Side-chain choices for an antibody Fv against ferrous iron transport protein A

The starting design was an antibody Fv that sat against bacterial ferrous iron transport protein A mainly through its heavy-chain loops. Nothing was measured in a lab: all structures and outcomes here were computed. Residues are numbered sequentially along each chain, not by an antibody scheme.

Target: MENEAGEKRMPLTRLPEKKRAKVVEITGGAHLRDKLMGMGVYAGRELLKLSCIGLRGPVVVKTGRSVVAIGYGMAGKITVEAL

Starting design: VH: QVQLQQSGPRLVRPSQTLSLTCAISGDSSSEGFEIVSWIRQSPSRGLEWLGRTISKFLGNNDYAVSVKSRITVNPDTSRNQFTLQLNSVTPEDTALYYCAREKNVNRKFFLAYWGQGTLVTVSS VL: QSALTQPASVSGSPGQSITISCTGTSSDGGRLGGVSWYQQHPDKAPKVLLYDVSKRPSGVSSRFSGSKSGNTASLTISGLQAEDQADYHCSSLGSNNRLVFGGGTKLTVL

Modelled complex:
Amino acid sequence: MENEAGEKRMPLTRLPEKKRAKVVEITGGAHLRDKLMGMGVYAGRELLKLSCIGLRGPVVVKTGRSVVAIGYGMAGKITVEAL
Amino acid sequence: QVQLQQSGPRLVRPSQTLSLTCAISGDSSSEGFEIVSWIRQSPSRGLEWLGRTISKFLGNNDYAVSVKSRITVNPDTSRNQFTLQLNSVTPEDTALYYCAREKNVNRKFFLAYWGQGTLVTVSS
Amino acid sequence: QSALTQPASVSGSPGQSITISCTGTSSDGGRLGGVSWYQQHPDKAPKVLLYDVSKRPSGVSSRFSGSKSGNTASLTISGLQAEDQADYHCSSLGSNNRLVFGGGTKLTVL
């Protein structure tokens, strides 16, 4: 986490649209991690950020063949590393 | 062609729950999910957006402040349908209710397709 | 009380241009970002004319154009036709991703 937090790692909310990334960690507790895992979002998973809805609305990602929307607050707790 | 077909009762008694269904048929959205809003229209209030839901969504729906305590909008994942429930209705909830599908073009959103409308009367 | 203010009515003659304004307030939901415009004929659902201030969806006539200056958006209808007689609504995405509508403008073609 140190030394790498600035350039490649960012919250999912700051990832540019149409950019691929790998999930590094999910903060916010076990319940959030379990819900995200059930939707295919977990540490080590590659995803593509498709869009976001409004200024601080849901973030839309593609994981494999699935497209899911993740609320802004939850998306801010997902740290990704741009690929 | 995308079509939105609404169904549900047209007369509801005060204090009961208003329930409406919106079924979407035709082409899917380009991003593989649906965004549906509910809007109502009355002479006194004009068009009033009520809320939005998204299929395949983890998060809280957005609702208008005026109805936030009484409204639920949910996808029916089985058949590309969406429901509106408005609890504890009063005659002030009498209106023409629409569902509308939001379209996303380069992150710009608009209500591209509208249902036919359902006039709901709340009366004893 | 609407966060978006429109004139109640406007009128014009066939062939003329008319403009309908939509002004946001500084309060919550009054900021104008991307404004959309909808046309509604009697007993019909609204139909989108413009989004993001000035963009036309496929199938919408180029007679409909839009602009924004400060906190006011405008819909301009050029070459006015009898079929343009309808209600016109503006909409914007307010704070917290809540949509708001203007009060509507009745256009009469004389």

In CDR-H2, heavy-chain K56 and L58 made backbone-to-backbone hydrogen bonds with target A69, and the leucine bonded to target G71 in the same way. Its side chain lay against the target's helical residues K35, L36, M39 and M74. Heavy-chain F57 covered target P58, A69 and G71, and heavy-chain I54 also met that proline. From CDR-H1, heavy-chain F33 rested on target strand residues V60 and V67. Heavy-chain I35 and F109 shared target loop residue I53, while heavy-chain R107 formed a salt bridge with target E17.

1. For heavy-chain F33→S, predicted binding was about unchanged from the start. The ring had leaned on target V60 and V67, whereas serine only grazed target V67, V68 and A69. Heavy-chain I54 picked up contact with target A69, which may have offset the loss. The ring seemed dispensable, but removing it brought no gain, so the starting design remained the current lead.

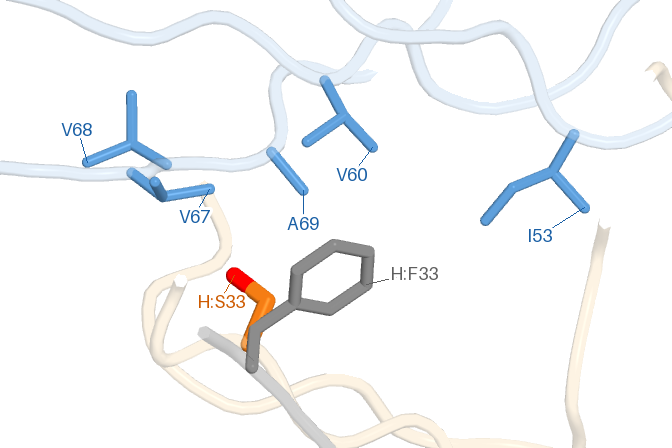
Heavy-chain F33→S, with the old side chain in gray, the new one in orange, and target I53, V60, V67, V68 and A69 in blue. These views use one predicted model apiece and draw its polar contacts as dashes; only those that persist from model to model count as bonds in the text.

2. Had heavy-chain L58→D been adopted, the predicted hold on the target would have been far weaker. Leucine had nestled against target K35, L36, M39 and M74, and the aspartate variant could not be placed reliably. A carboxylate probably paid too much to shed its water on this mostly greasy surface, even with a lysine nearby. Leucine stayed.

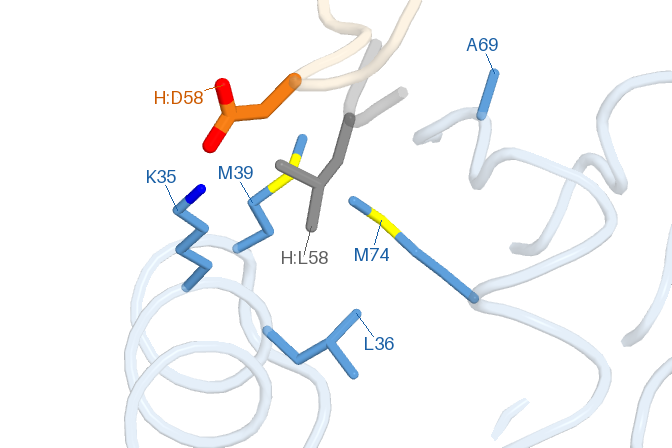
Heavy-chain L58→D, laid onto the earlier pose beside target K35, L36, M39 and M74.

3. The computed call for heavy-chain G59→Q was that binding went sharply down. Glycine had only brushed target G71 and M74, and the variant gave no trustworthy pose to inspect. Glycine can matter despite making little contact, because it takes up so little room and allows unusual backbone angles. Either could have applied here, and the mutation was dropped.

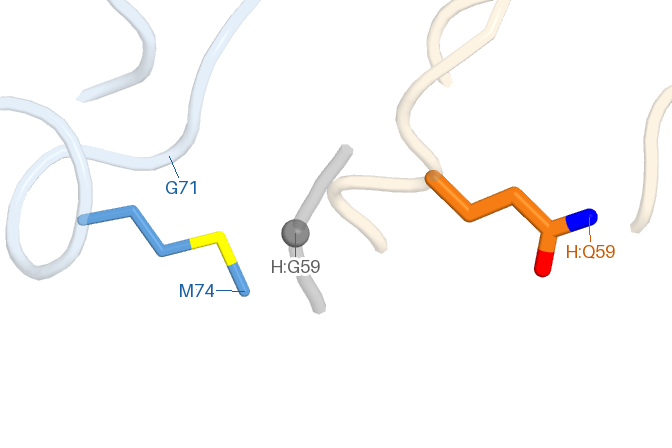
Heavy-chain G59→Q, overlaid on the earlier pose near target G71 and M74.

4. For heavy-chain L58→G, modelled binding deteriorated greatly against the current lead. This removed the side chain that had met target K35, L36, M39 and M74, and the binding mode became uncertain. Glycine could in principle still bond to the backbone of target A69 and G71, so that ability alone was apparently insufficient. The lead was unchanged.

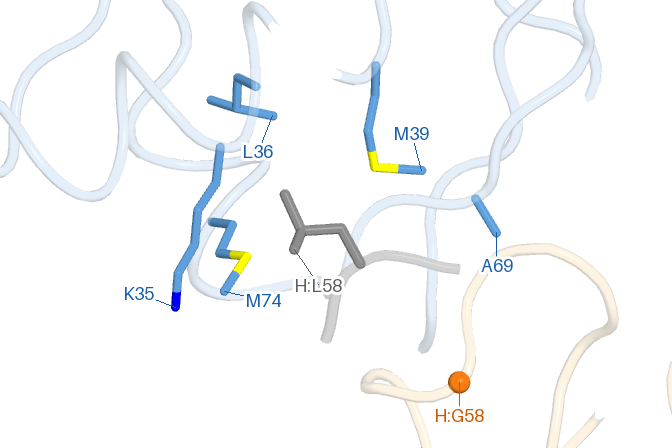
Heavy-chain L58→G, placed on the earlier pose with target K35, L36, M39, A69 and M74.

5. With heavy-chain L58→P, the target was expected to be held far more weakly. Leucine had combined helix packing with backbone bonds to target A69 and G71, while proline left no dependable pose. Proline is nonpolar, but it lacks an amide hydrogen and restricts the backbone, so it plausibly disturbed both roles. It was not kept.

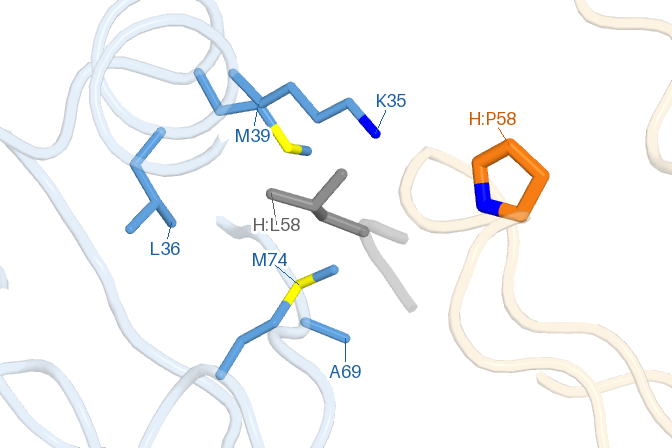
Heavy-chain L58→P, superimposed on the earlier pose by target K35, L36, M39, A69 and M74.

6. The call for heavy-chain G59→V was a steep drop in predicted binding. Glycine had sat lightly beside target G71 and M74, and valine's contacts could not be assigned with confidence. Since polar glutamine and nonpolar valine fared alike, crowding or backbone strain seemed a likelier cause than polarity. Glycine was retained.

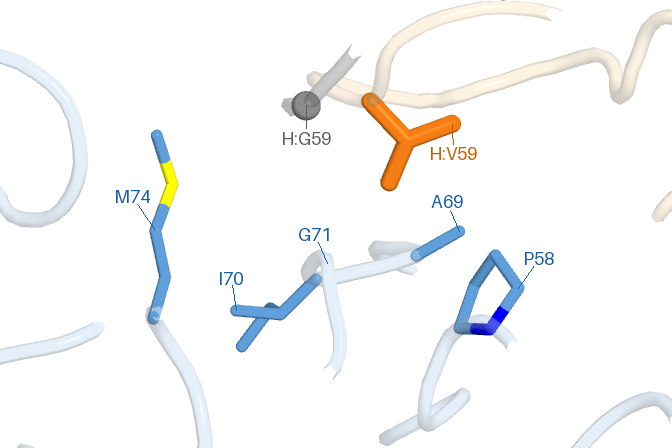
Heavy-chain G59→V with target P58, A69, I70, G71 and M74.

7. For heavy-chain F57→V, computed binding deteriorated severely. Phenylalanine had spread over target P58, A69 and G71, and no convincing arrangement emerged with valine. Proline and small residues offer a surface that suits a flat aromatic ring, and a short branched side chain probably could not cover it. The ring stayed.

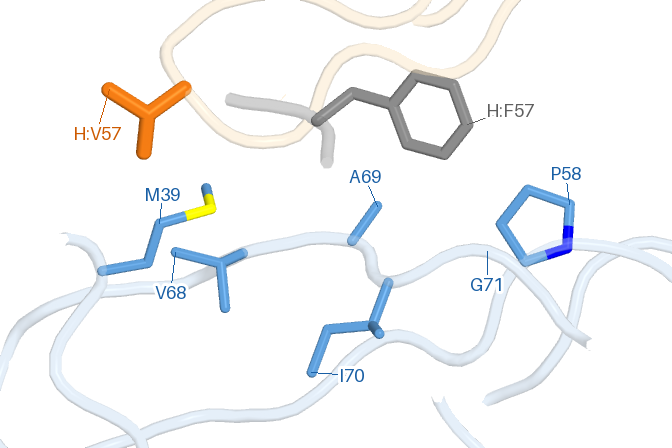
Heavy-chain F57→V, laid onto the earlier pose near target P58, A69, I70 and G71.

8. With heavy-chain F109→L, the target was predicted to be held far more tightly. Phenylalanine had contacted target I53, and leucine reached both I53 and G54. Heavy-chain F33 and N104 also came against target I53, and the asparagine gained a hydrogen bond to the backbone of target G54, although heavy-chain R107 lost its packing against target E17. The smaller side chain may have let the target loop settle closer to the binder. This variant became the current lead.

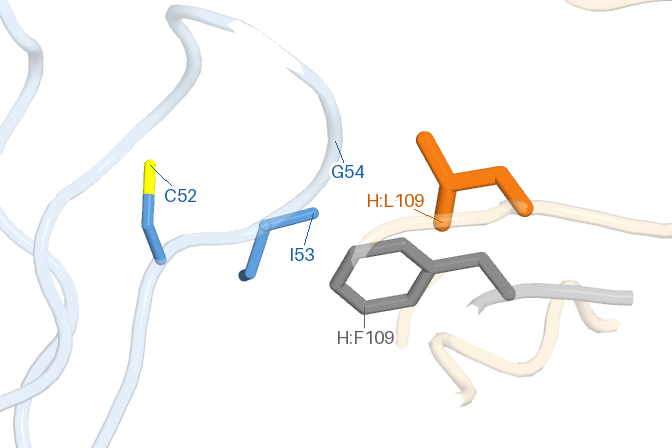
Heavy-chain F109→L beside target C52, I53 and G54.

9. On heavy-chain I35→Y, the modelled call was that binding went down. Tyrosine touched target I53 just as isoleucine had, but neighbouring heavy-chain F33 traded its contact with target I53 for one with target A69. The extra bulk may have upset the packing around the target loop. Isoleucine was kept.

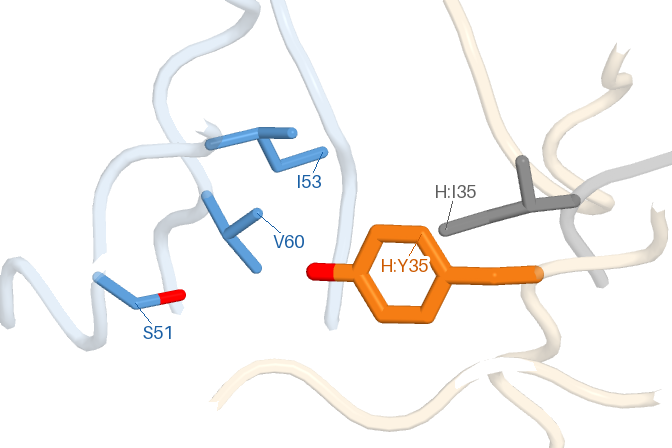
Heavy-chain I35→Y near target S51, I53 and V60.

10. For heavy-chain L58→M, predicted binding deteriorated relative to the current lead. Methionine preserved the contacts with target K35, L36, M39 and M74 and the backbone bonds to target A69 and G71, so the contacts did not explain the loss. One possibility was the cost of ordering a more flexible side chain. The mutation was set aside.

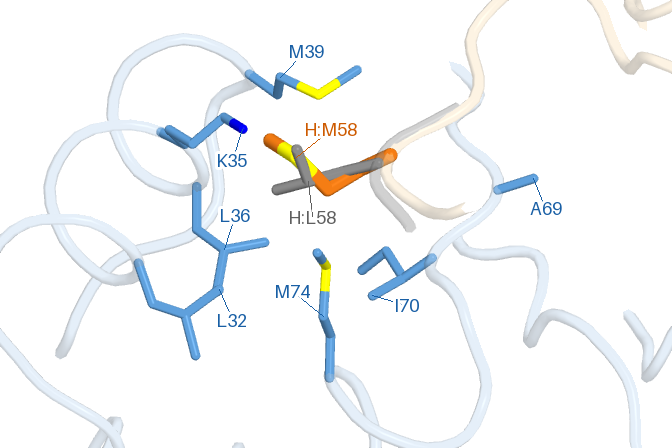
Heavy-chain L58→M among target L32, K35, L36, M39 and M74.

11. With light-chain L93→Q, a tighter hold on the target was expected. Leucine in CDR-L3 had pressed against target L55, whereas glutamine only skimmed target G54 and L55. Heavy-chain I54 gained contact with target I53, but heavy-chain F57 lost target G71, and light-chain N97 lost a hydrogen bond to the backbone of target I53. These changes did not clearly account for the gain, though the target loop may have shifted favorably. The mutation joined heavy-chain F109→L in the current lead.

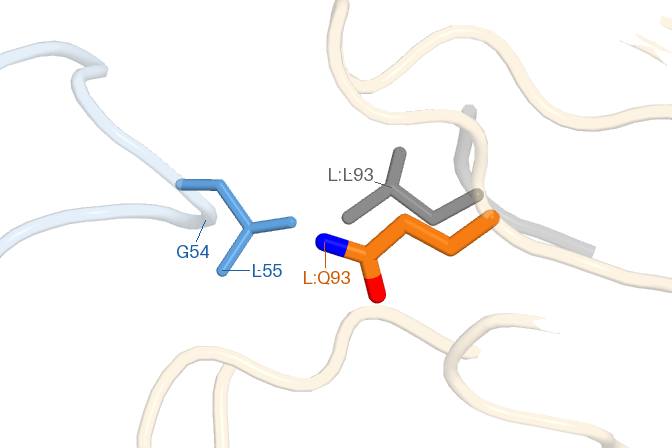
Light-chain L93→Q next to target G54 and L55.

12. The call for light-chain S95→T was that predicted binding stayed about flat. Both residues made only glancing contact with target L55 from CDR-L3. At this edge of the interface, an added methyl group apparently had little to act on, and serine was left in place.

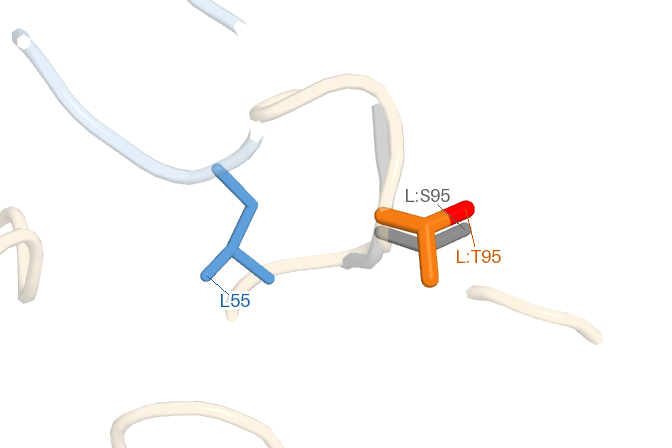
Light-chain S95→T beside target L55.

13. For heavy-chain R107→K, modelled binding remained essentially unchanged. Arginine in CDR-H3 had paired with target E17 and lain against target C52 and G54, while lysine kept only the glycine contact. The salt bridge therefore seemed to add little net benefit, as is common where water competes for charged groups. The lead kept arginine.

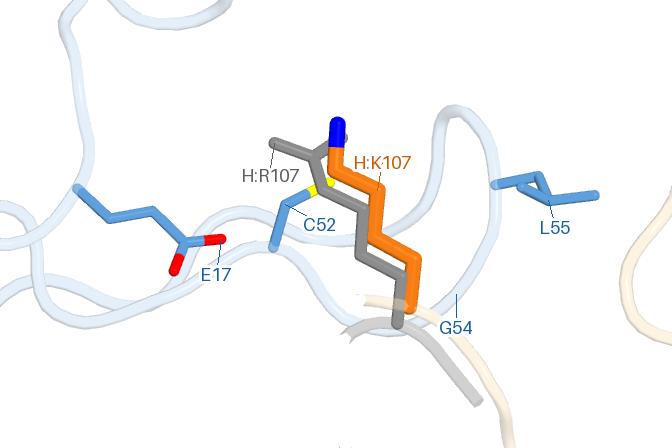
Heavy-chain R107→K with target E17, C52, G54 and L55.

14. With heavy-chain F33→I, the computed grip on the target was tighter. In the current lead, the ring had rested on target I53 and V60, and isoleucine instead engaged target V67 and V68. Heavy-chain E31 gained packing against target L50 and a hydrogen bond to target S51, and heavy-chain F57 recovered target G71. A compact hydrophobic residue may have let CDR-H1 approach the strands while supplying packing that serine had lacked, although serine was tried in an earlier background. This mutation was carried forward too.

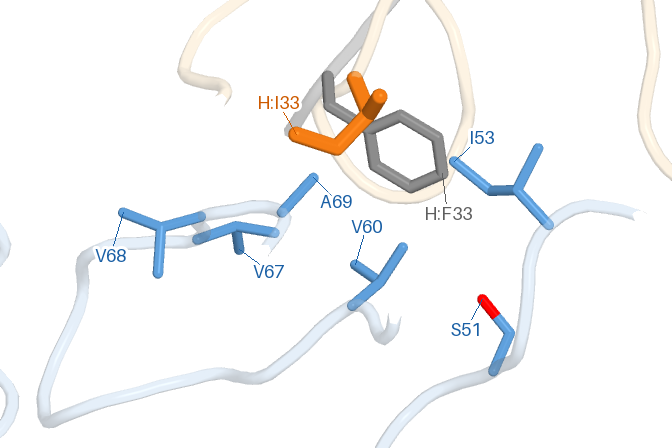
Heavy-chain F33→I near target S51, I53, V60, V67 and V68.

15. On heavy-chain L58→Q, the call was a fall in predicted binding. Glutamine kept leucine's backbone bonds and its contacts with target K35, M39 and M74, but lost target L36. Elsewhere, heavy-chain L109 regained a contact with target I53 that had lapsed in the lead. A polar amide probably suited the hydrophobic helical patch less well than leucine, which stayed.

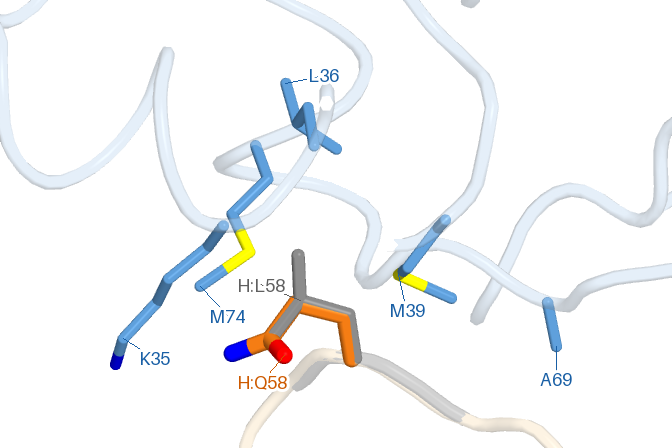
Heavy-chain L58→Q among target K35, L36, M39, A69 and M74.

16. For heavy-chain K56→H, expected binding persisted at about the same level. Both residues hydrogen-bonded to target A69 through the backbone, which likely explained the tolerance for a different side chain. Heavy-chain L109 gained contact with target I53, while heavy-chain F57 lost target G71. The mutation was not adopted.

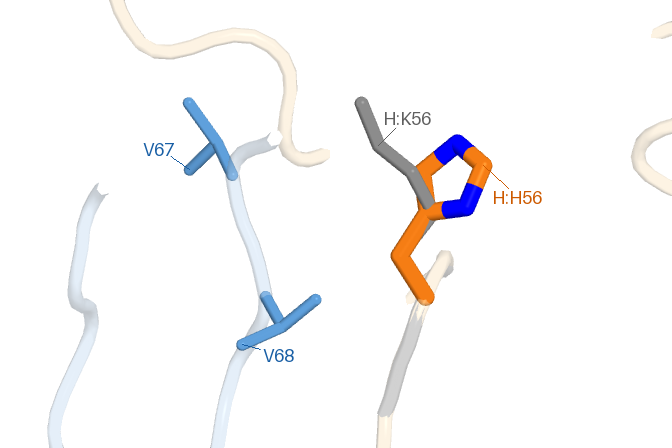
Heavy-chain K56→H beside target V67 and V68.

17. With light-chain S95→N, the target was predicted to be held about equally tightly. Asparagine, like serine and threonine, scarcely reached target L55. This position seemed indifferent among the small polar residues tried, and the current lead stood.

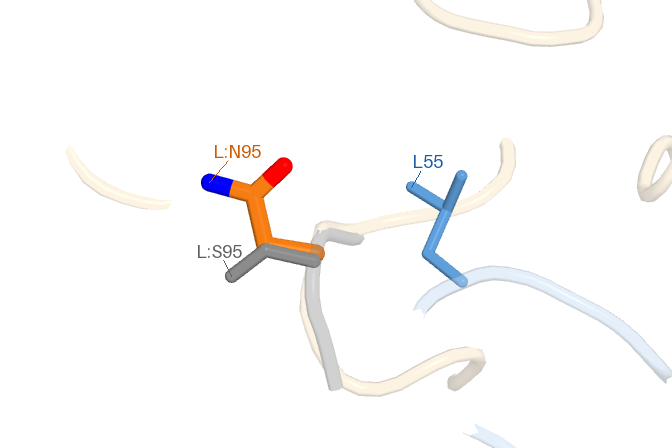
Light-chain S95→N near target L55.

The best design overall came from step 14 and combined heavy-chain F33→I and F109→L with light-chain L93→Q. It was predicted to bind far better than the start, and its interface was modelled with confidence.

Final design: VH: QVQLQQSGPRLVRPSQTLSLTCAISGDSSSEGIEIVSWIRQSPSRGLEWLGRTISKFLGNNDYAVSVKSRITVNPDTSRNQFTLQLNSVTPEDTALYYCAREKNVNRKLFLAYWGQGTLVTVSS VL: QSALTQPASVSGSPGQSITISCTGTSSDGGRLGGVSWYQQHPDKAPKVLLYDVSKRPSGVSSRFSGSKSGNTASLTISGLQAEDQADYHCSSQGSNNRLVFGGGTKLTVL

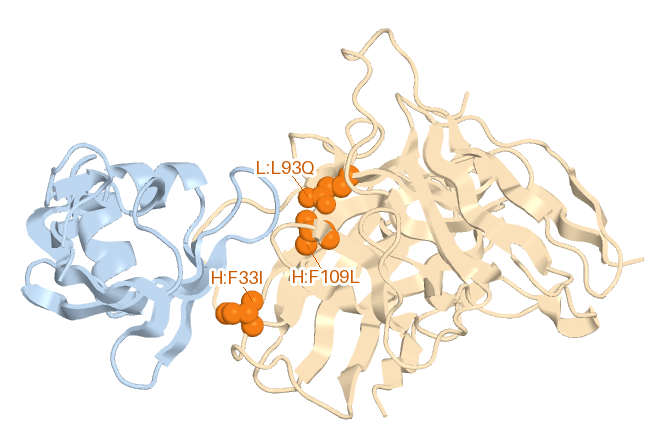
The whole final complex, with the target in pale blue, the binder in pale orange, and the side chains that differ from the start as orange spheres.

Above all, the predictions favored a CDR-H2 that paired its backbone with target A69 and G71. That loop did best with an aromatic ring at heavy-chain 57 over target P58, leucine at heavy-chain 58 against the target's helical patch, and glycine at heavy-chain 59. Every replacement tried at those positions lowered predicted binding. Methionine and glutamine were the less damaging substitutes for the leucine, while aspartate, glycine and proline were very costly, as were swapping the ring for valine and giving the glycine a side chain.

Around the target's I53 to L55 loop and the adjoining strands, the predictions favored medium aliphatic side chains over aromatic ones: isoleucine at heavy-chain 33 and 35, and leucine at heavy-chain 109. Glutamine was preferred to leucine at light-chain 93, for unclear reasons. In the final model, heavy-chain N104 and light-chain N97 hydrogen-bonded to that loop's backbone and heavy-chain E31 to target S51, though none was tested by mutation. Heavy-chain 56 and 107 and light-chain 95 accepted the substitutions tried without benefit. The changes to avoid, by these predictions, were disturbing heavy-chain 57 to 59 and putting bulky rings beside target I53.